Substitutions in a minibinder against a Companilactobacillus glycosyltransferase

Target sequence: MTKEAYIIFSKIPEPGYVKTRLQPDLSAEESARVQLIMLNKLIRNSKELSKSMTIFFAYQGFDNLITSRFLSGLPSFIHTFPQKQGSLGMKMSSAIQNVQDQGFGHVILTGSDVPQLNSEIIYKANESLNTNNIVLGPTYDGGYYLFGTSIYNVDPYLNTDISWSTSSVLDTTINLIHESNQKLYLMPTMVDVDFKADLNKVKEYVEE

Starting binder sequence: QKVLTAKEIFILEIIFMFFLTRLEEKLEEDPGNSEALLELVKMFKEAYEDFRDNRSNEKAFVDFFYSFLDREDLRELYQ

The two are predicted to dock like this:
């Protein structure tokens, strides 16, 4: 029986450390509040997933007190560990490997920036790994919101020479996967919260 | 009453968010014995929304939070 894990991979929201491109339009406090609301919604929705998957929160904290208070408020079914230092790719790959080393055969990792994300998306991504090696959930800005794997050692696709924070991340990652002859499944493309227009969609979605 | 820094206000916001989440979960677990919980959820939602939407200031939000901590009849609902 394959053990299945979902990693919520996120910074703990804190004024001055979230969505810097958004801060000209929002105060540091407002930006952190938006991220806090979205992250909490993802955490709440993960309760359904916890019936069949083990839920991890791979966090990056900046202030010790904020980090401590946030972690102490999480549901008991969520297992937490700090992200390693390094590039985004090193952090994601090491988080996935940490969970794989605990005996999980399917590992799905997402950020917290996509308001459309729900348990059905995570279940579909996990199901795709029965017949694929890697699953990606693309974003319209040229990145991805979801990376999932049924194979060990994802360094070739994550911990390699990738220009993070560019529109080429998705295409570069797809090419690396194909060059390794790994089977790839693509989830629906989604909008993440990186721009002012995206914030209007978040406000409508969260407030309903 | 103490004047709180922006960081301390944000920490209270985190505490309020998780506390509200826990109350809503308790309502789901025991909806039949829930009138006090419904009132509490409503009070916290209104206080937070007023603060979020700038209808109240930081002092009012903090005062509401501390007044709640003094209410013994509410403590058993969230413990």
């Amino acid at each position: 029986m394959t053990k299945e894990a979902y990693i919520i991979f996120s910074k703990i929201p804190e004024p001055g450390y979230v969505k810097t491109r958004l801060q000209p339009d929002l105060s540091a406090e407002e930006s952190a509040r938006v991220q806090l609301i979205m992250l909490n919604k993802l955490i709440r929705n993960s309760k359904e997933l916890s019936k069949s998957m083990t839920i991890f929160f791979a966090y990056q904290g900046f202030d010790n007190l904020i980090t401590s208070r946030f972690l102490s408020g999480l549901p008991s079914f969520i297992h937490t560990f700090p992200q390693k230092q390094g590039s985004l790719g090193m952090k994601m790959s090491s988080a996935i490997q940490n969970v794989q080393d605990q005996g999980f055969g399917h590992v799905i990792l997402t950020g917290s920036d996509v308001p459309q994300l729900n348990s059905e998306i995570i279940y579909k991504a996990n199901e795709s790994l029965n017949t694929n090696n890697i699953v990606l959930g693309p974003t319209y800005d040229g990145g991805y919101y979801l990376f999932g794997t049924s194979i060990y050692n994802v360094d070739p696709y994550l911990n390699t020479d990738i220009s993070w924070s560019t529109s080429s991340v998705l295409d570069t990652t797809i090419n690396l996967i194909h060059e390794s002859n790994q089977k790839l499944y693509l989830m629906p493309t989604m909008v993440d919260v990186d721009f002012k227009a995206d914030l209007n969609k978040v406000k409508e979605y969260v407030e309903e | 009453q103490k004047v709180l820094t922006a960081k301390e206000i944000f920490i209270l916001e985190i505490i309020f968010m998780f506390f509200l989440t826990r109350l809503e979960e308790k309502l789901e677990e025991d909806p039949g014995n829930s009138e006090a919980l419904l009132e509490l959820v409503k009070m916290f939602k209104e206080a937070y929304e007023d603060f979020r939407d700038n209808r109240s200031n930081e002092k009012a939000f903090v005062d509401f939070f501390y007044s709640f901590l003094d209410r013994e009849d509410l403590r058993e609902l969230y413990q």

Every structure and binding effect described here is predicted by computation rather than measured.

Trial 1. Problem: In the binder's first helix, Ala6 grazes target Glu29, Ile11 packs against target Leu65, Ile66 and Arg69, and Ile15 grazes that arginine. Is predicted binding tighter, looser or the same with p.Ala6Asn+p.Ile11Met+p.Ile15Ala? Solution: About the same, so the starting design remains the current lead. Asn6 hydrogen-bonds to Glu29, while Met11 and Ala15 keep the old contacts. These positions seem tolerant, though opposing effects could cancel.

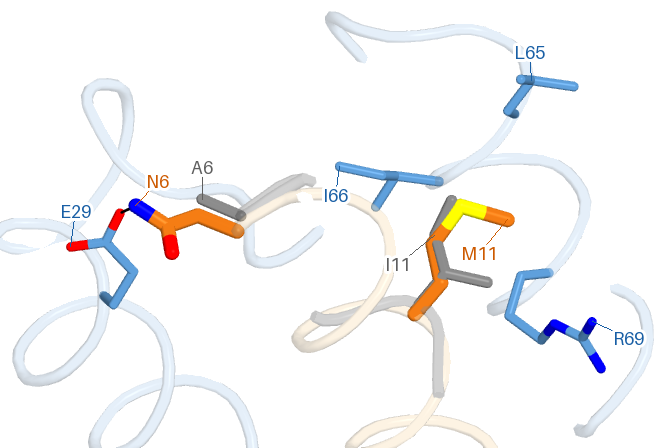
Close-up of p.Ile11Met and p.Ala6Asn with target Glu29, Leu65, Ile66 and Arg69, showing old side chains in gray, new ones in orange and target residues in blue. The close-ups each come from a single predicted structure, whose polar contacts are dashed; a bond that most other predictions lack is treated as absent in the text.

Trial 2. Problem: Binder Phe10, in the first helix, lies against target Pro13, Glu14, Pro15, Ala32, Leu36 and Ile66. Would p.Phe10Leu be expected to mature affinity? Solution: No, predicted affinity erodes sharply, and the substitution is dropped. No reliable bound structure emerges. Leucine is also hydrophobic, so it may be its shape that suits this pocket poorly.

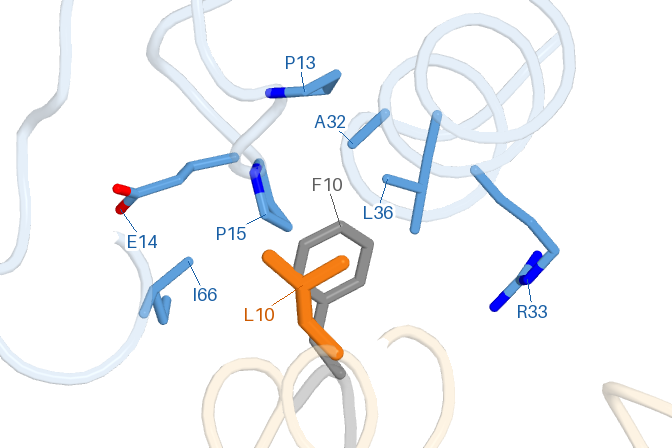
p.Phe10Leu beside target Pro13, Pro15, Ala32, Leu36 and Ile66.

Trial 3. Problem: Further along that helix, binder Phe18 rests on target Phe70, Gly73 and Leu74. How would you characterise the predicted effect of p.Phe18Tyr? Solution: Strongly unfavourable, so Phe18 stays. The binder cannot be placed with confidence. Tyrosine adds only a hydroxyl, which suggests this nonpolar patch lacks room or a partner for one.

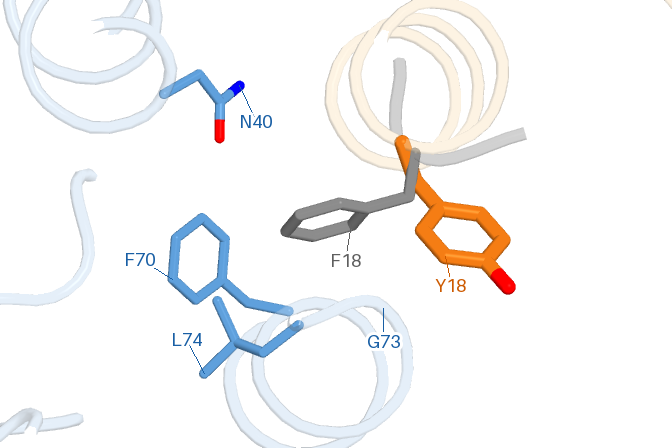
p.Phe18Tyr beside target Asn40, Phe70, Gly73 and Leu74.

Trial 4. Problem: p.Phe18Lys replaces the same binder ring on target Phe70, Gly73 and Leu74. Keep or toss, going by predicted binding? Solution: Toss; it worsens greatly, again with no dependable complex. Lysine probably brings charge to a surface that, as with tyrosine, resists polar groups.

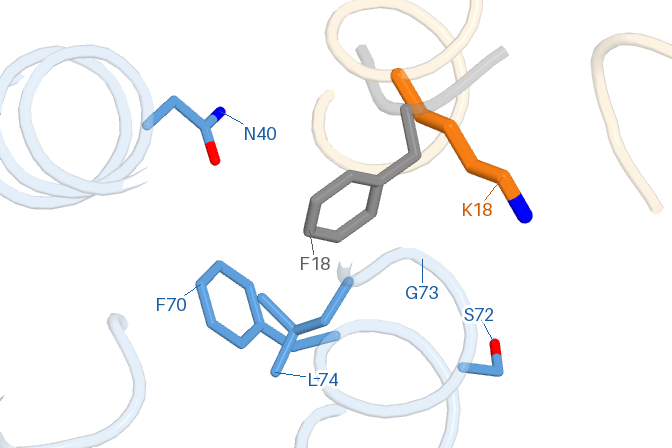
p.Phe18Lys beside target Phe70, Ser72, Gly73 and Leu74.

Trial 5. Problem: Arg52, in the binder's second helix, only brushes target Arg33. How is modelled binding affected by p.Arg52Leu? Solution: Hardly at all, and the current lead stands. Leu52 packs against Arg33, but binder Arg55 now sits near that same positive charge, perhaps offsetting the gain.

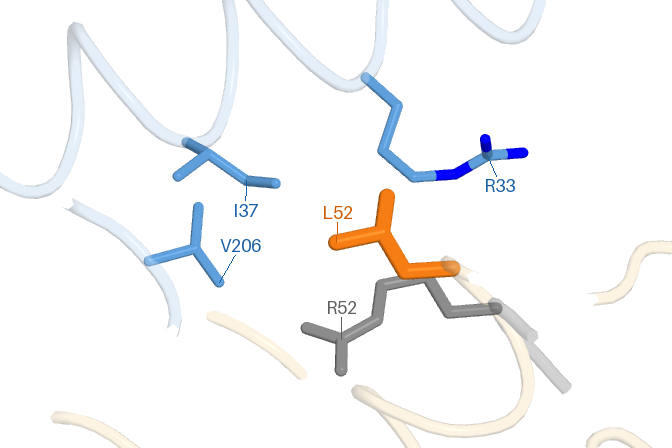
p.Arg52Leu beside target Arg33, Ile37 and Val206.

Trial 6. Problem: Binder Thr21, in the first helix, hydrogen-bonds to target Asn40 and packs against target Arg44. In which direction does p.Thr21Asn push predicted binding? Solution: Upward, making this the current lead. Asn21 keeps both contacts, so these alone do not explain the gain. Elsewhere, binder Met17 reaches target Ile37, Phe18 reaches target Ile43, and Glu25 forms a salt bridge with target Lys47, while binder Lys7 and Phe10 lose some packing. The amide may let the helix settle differently.

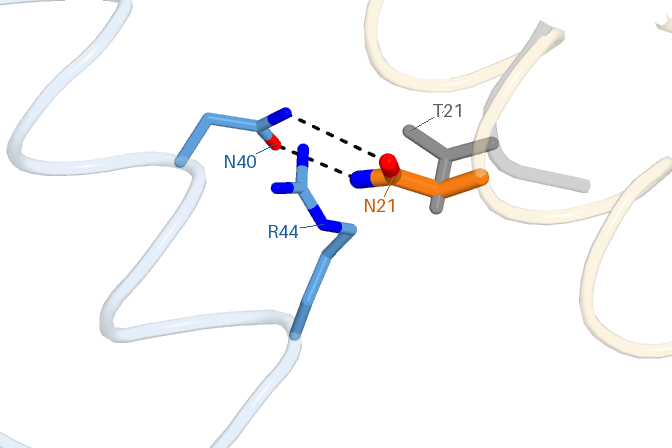
p.Thr21Asn beside target Asn40 and Arg44.

Trial 7. Problem: Binder Glu25, late in the first helix, now packs and pairs with target Lys47. What is your verdict on p.Glu25Asp: tighter, looser or the same predicted binding? Solution: Essentially the same, so Glu25 stays. Asp25 preserves the salt bridge amid small packing shifts elsewhere, suggesting that either acid can reach the lysine.

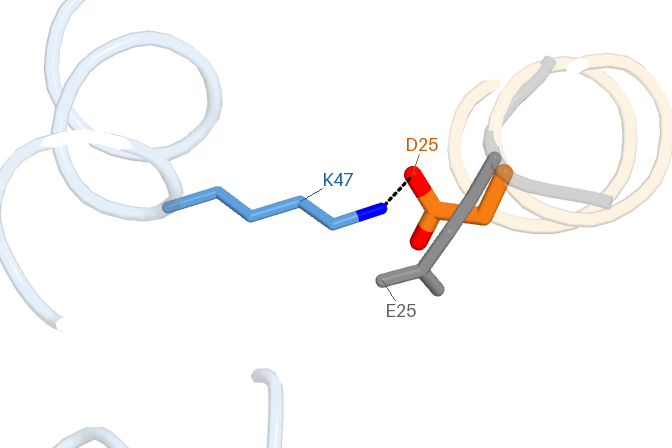
p.Glu25Asp beside target Lys47.

Trial 8. Problem: Binder Ile9, in the first helix, makes no lasting contact with the target. Would p.Ile9Val count as affinity-maturing in the prediction? Solution: No, predicted affinity stays flat, and Ile9 is retained. Val9 makes no lasting contact either, so the missing carbon probably costs little.

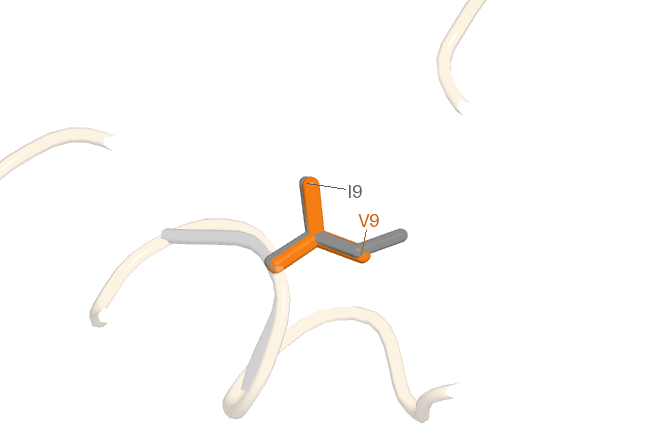
p.Ile9Val, with no target residue near enough to draw.

Trial 9. Problem: In the current lead, Phe10 packs against target Pro13, Pro15, Ala32 and Leu36. What character does p.Phe10Gln have for computed binding? Solution: Very unfavourable, and it is discarded. No trustworthy binding arrangement is found. A polar amide is likely a poor match for these nonpolar side chains.

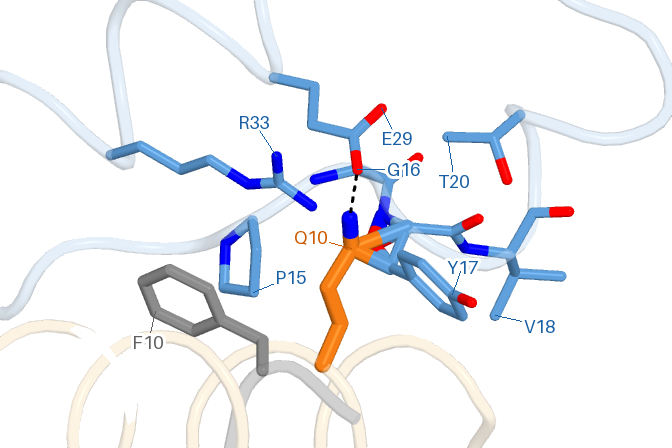
p.Phe10Gln with target Pro15, Tyr17, Val18, Glu29 and Arg33.

Trial 10. Problem: Binder Lys7, in the first helix, pairs with target Asp63 and packs against target Leu65 and Ile66. Binder Arg52 now lies on target Arg33 and pairs with target Glu207, while Asn54, in a binder loop, grazes target Glu30. On predicted binding, keep or toss p.Lys7Val+p.Arg52Glu+p.Asn54Arg? Solution: Toss; it falls steeply. Val7 retains only Ile66, Glu52 retains only Arg33, and Arg54 brings a like charge near Arg33. Binder Glu25 also loses its bridge to target Lys47. Poorer charge pairing is a plausible cause, but no single substitution can be blamed.

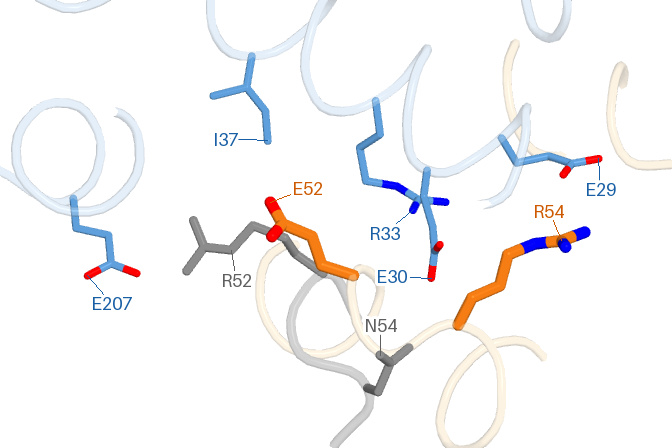
p.Arg52Glu and p.Asn54Arg beside target Glu30, Arg33 and Glu207.

Trial 11. Problem: Binder Ile15 has no persistent target contact in the current lead. What does p.Ile15Asp do to predicted binding? Solution: It improves it, and this design becomes the current lead, carrying Asn21 and Asp15. Asp15 forms a salt bridge with target Arg69. Binder Phe18 regains target Leu74, while Met17 loses target Ile37. The acid probably exploits a charge that neither isoleucine nor alanine can pair with.

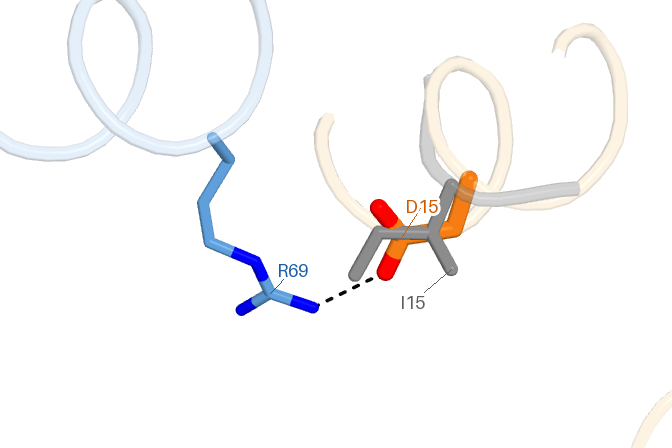
p.Ile15Asp beside target Arg69.

Trial 12. Problem: Binder Phe10 now contacts target Pro13, Pro15 and Ala32. Which way does p.Phe10Ile move modelled binding? Solution: Nowhere much, so the current lead keeps Phe10. Ile10 packs against target Pro15, Ala32 and Ile66, and binder Ala6 also reaches Pro15. An aromatic ring thus appears dispensable. Isoleucine's branching may fit better than leucine's, although leucine was tried in an earlier design and the contacts do not settle the difference.

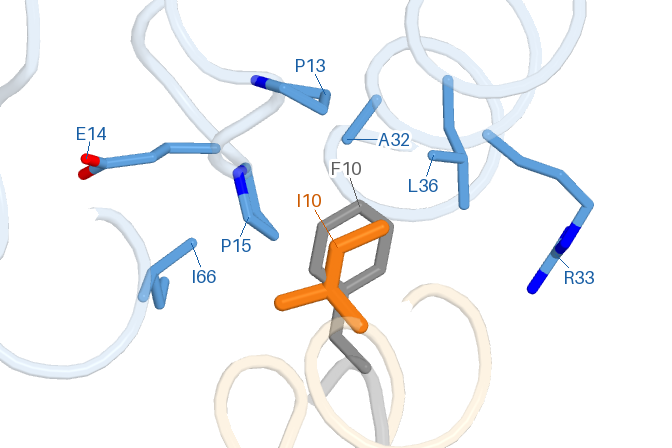
p.Phe10Ile beside target Pro13, Pro15, Ala32, Leu36 and Ile66.

Trial 13. Problem: Midway along the first helix, binder Ile14 sits against target Leu36 and Phe70. Does p.Ile14Glu give tighter, looser or unchanged predicted binding? Solution: Much looser, so Ile14 stays. The complex can no longer be modelled with confidence, probably because burying a carboxylate between hydrophobic side chains is costly.

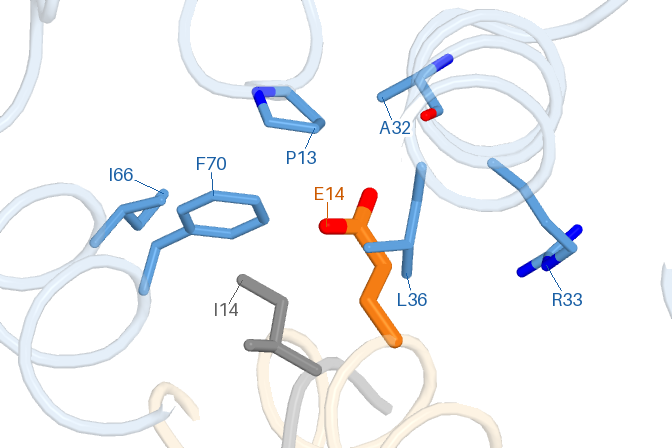
p.Ile14Glu laid onto the earlier design's pose, with target Leu36, Ile66 and Phe70.

Trial 14. Problem: Binder Glu49, in the second helix, lies near the like charge of target Glu207. Is p.Glu49Gln predicted to mature affinity? Solution: No, predicted affinity is about level, and the current lead is unchanged. Gln49 removes the charge and just brushes target Glu208. Any repulsion there was presumably weak.

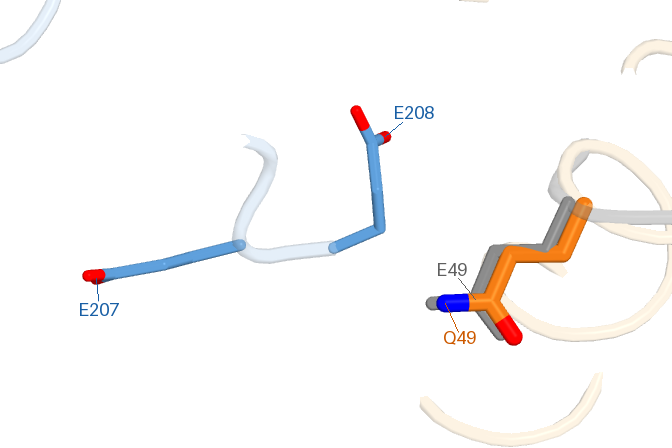
p.Glu49Gln beside target Glu207 and Glu208.

Trial 15. Problem: Binder Lys7 engages target Asp63, Leu65 and Ile66, Phe10 contacts target Pro13, Pro15 and Ala32, and Glu25 now only packs against target Lys47. How would you describe the predicted effect of p.Lys7Arg+p.Phe10Ile+p.Glu25Asp? Solution: Favourable, and all three are carried forward. Arg7 keeps lysine's contacts and adds packing on Asp63. Ile10 meets target Pro15, Ala32, Leu36 and Ile66, and Asp25 bridges both target Arg44 and Lys47. Binder Lys2 also pairs with target Glu29, while binder Asp53 loses a bridge to target Lys203. Ile10 and Asp25 were each neutral in earlier trials and Arg7 was never tried alone, so the gain may come from Arg7 or from the combination.

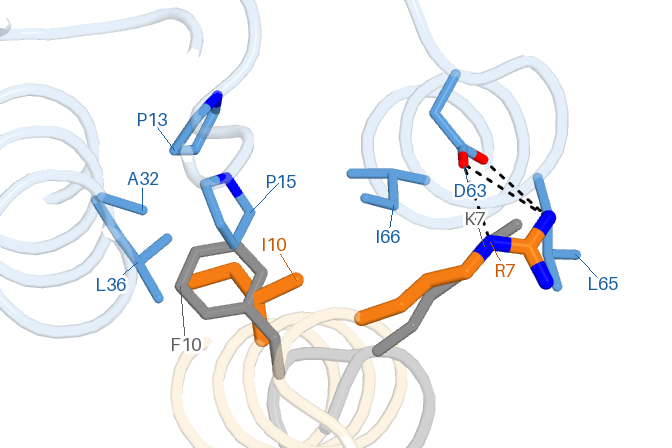
p.Phe10Ile and p.Lys7Arg beside target Pro15, Ala32, Leu36, Asp63, Leu65 and Ile66.

The best design overall carries p.Lys7Arg+p.Phe10Ile+p.Ile15Asp+p.Thr21Asn+p.Glu25Asp. It has a confidently modelled interface and is predicted to bind far better than the starting design.

Final binder sequence: QKVLTAREIIILEIDFMFFLNRLEDKLEEDPGNSEALLELVKMFKEAYEDFRDNRSNEKAFVDFFYSFLDREDLRELYQ

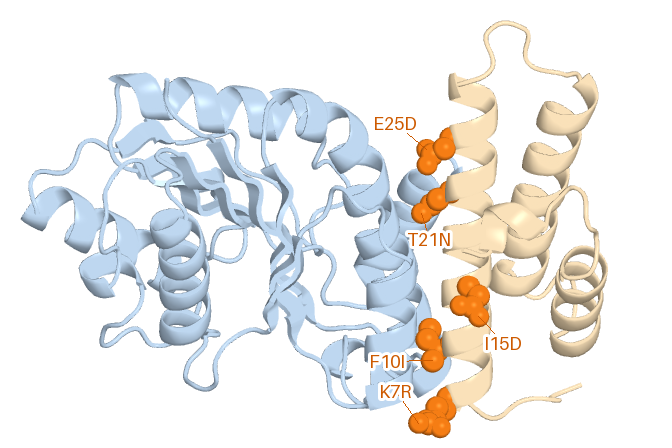
The whole final complex, with the target in pale blue, the binder in pale orange and side chains that differ from the start as orange spheres.

For this target, the predictions favour a helix with a hydrophobic stripe at binder positions 10, 14 and 18. That means isoleucine or phenylalanine at 10 against target Pro15 and Ala32, isoleucine at 14 against target Leu36 and Phe70, and phenylalanine at 18 over target Phe70 and Gly73. Binder Ile11 and Met17 extend the packing, while the second helix lies against target Arg33 and Ile37.

Around the stripe, they favour matched polar partners: a basic residue at binder position 7 for target Asp63, aspartate at 15 for target Arg69, asparagine at 21 for target Asn40, and an acid at 25 for target Lys47 and Arg44. Binder Glu13, Glu24 and Glu28 also form salt bridges, though they were never varied. The substitutions tried singly at 9, 49 and 52 make little predicted difference.

The predictions argue against polar or charged groups at 10, 14 and 18, even a tyrosine hydroxyl at 18, against leucine at 10, and, less certainly, against giving up salt bridges while adding positive charge near target Arg33.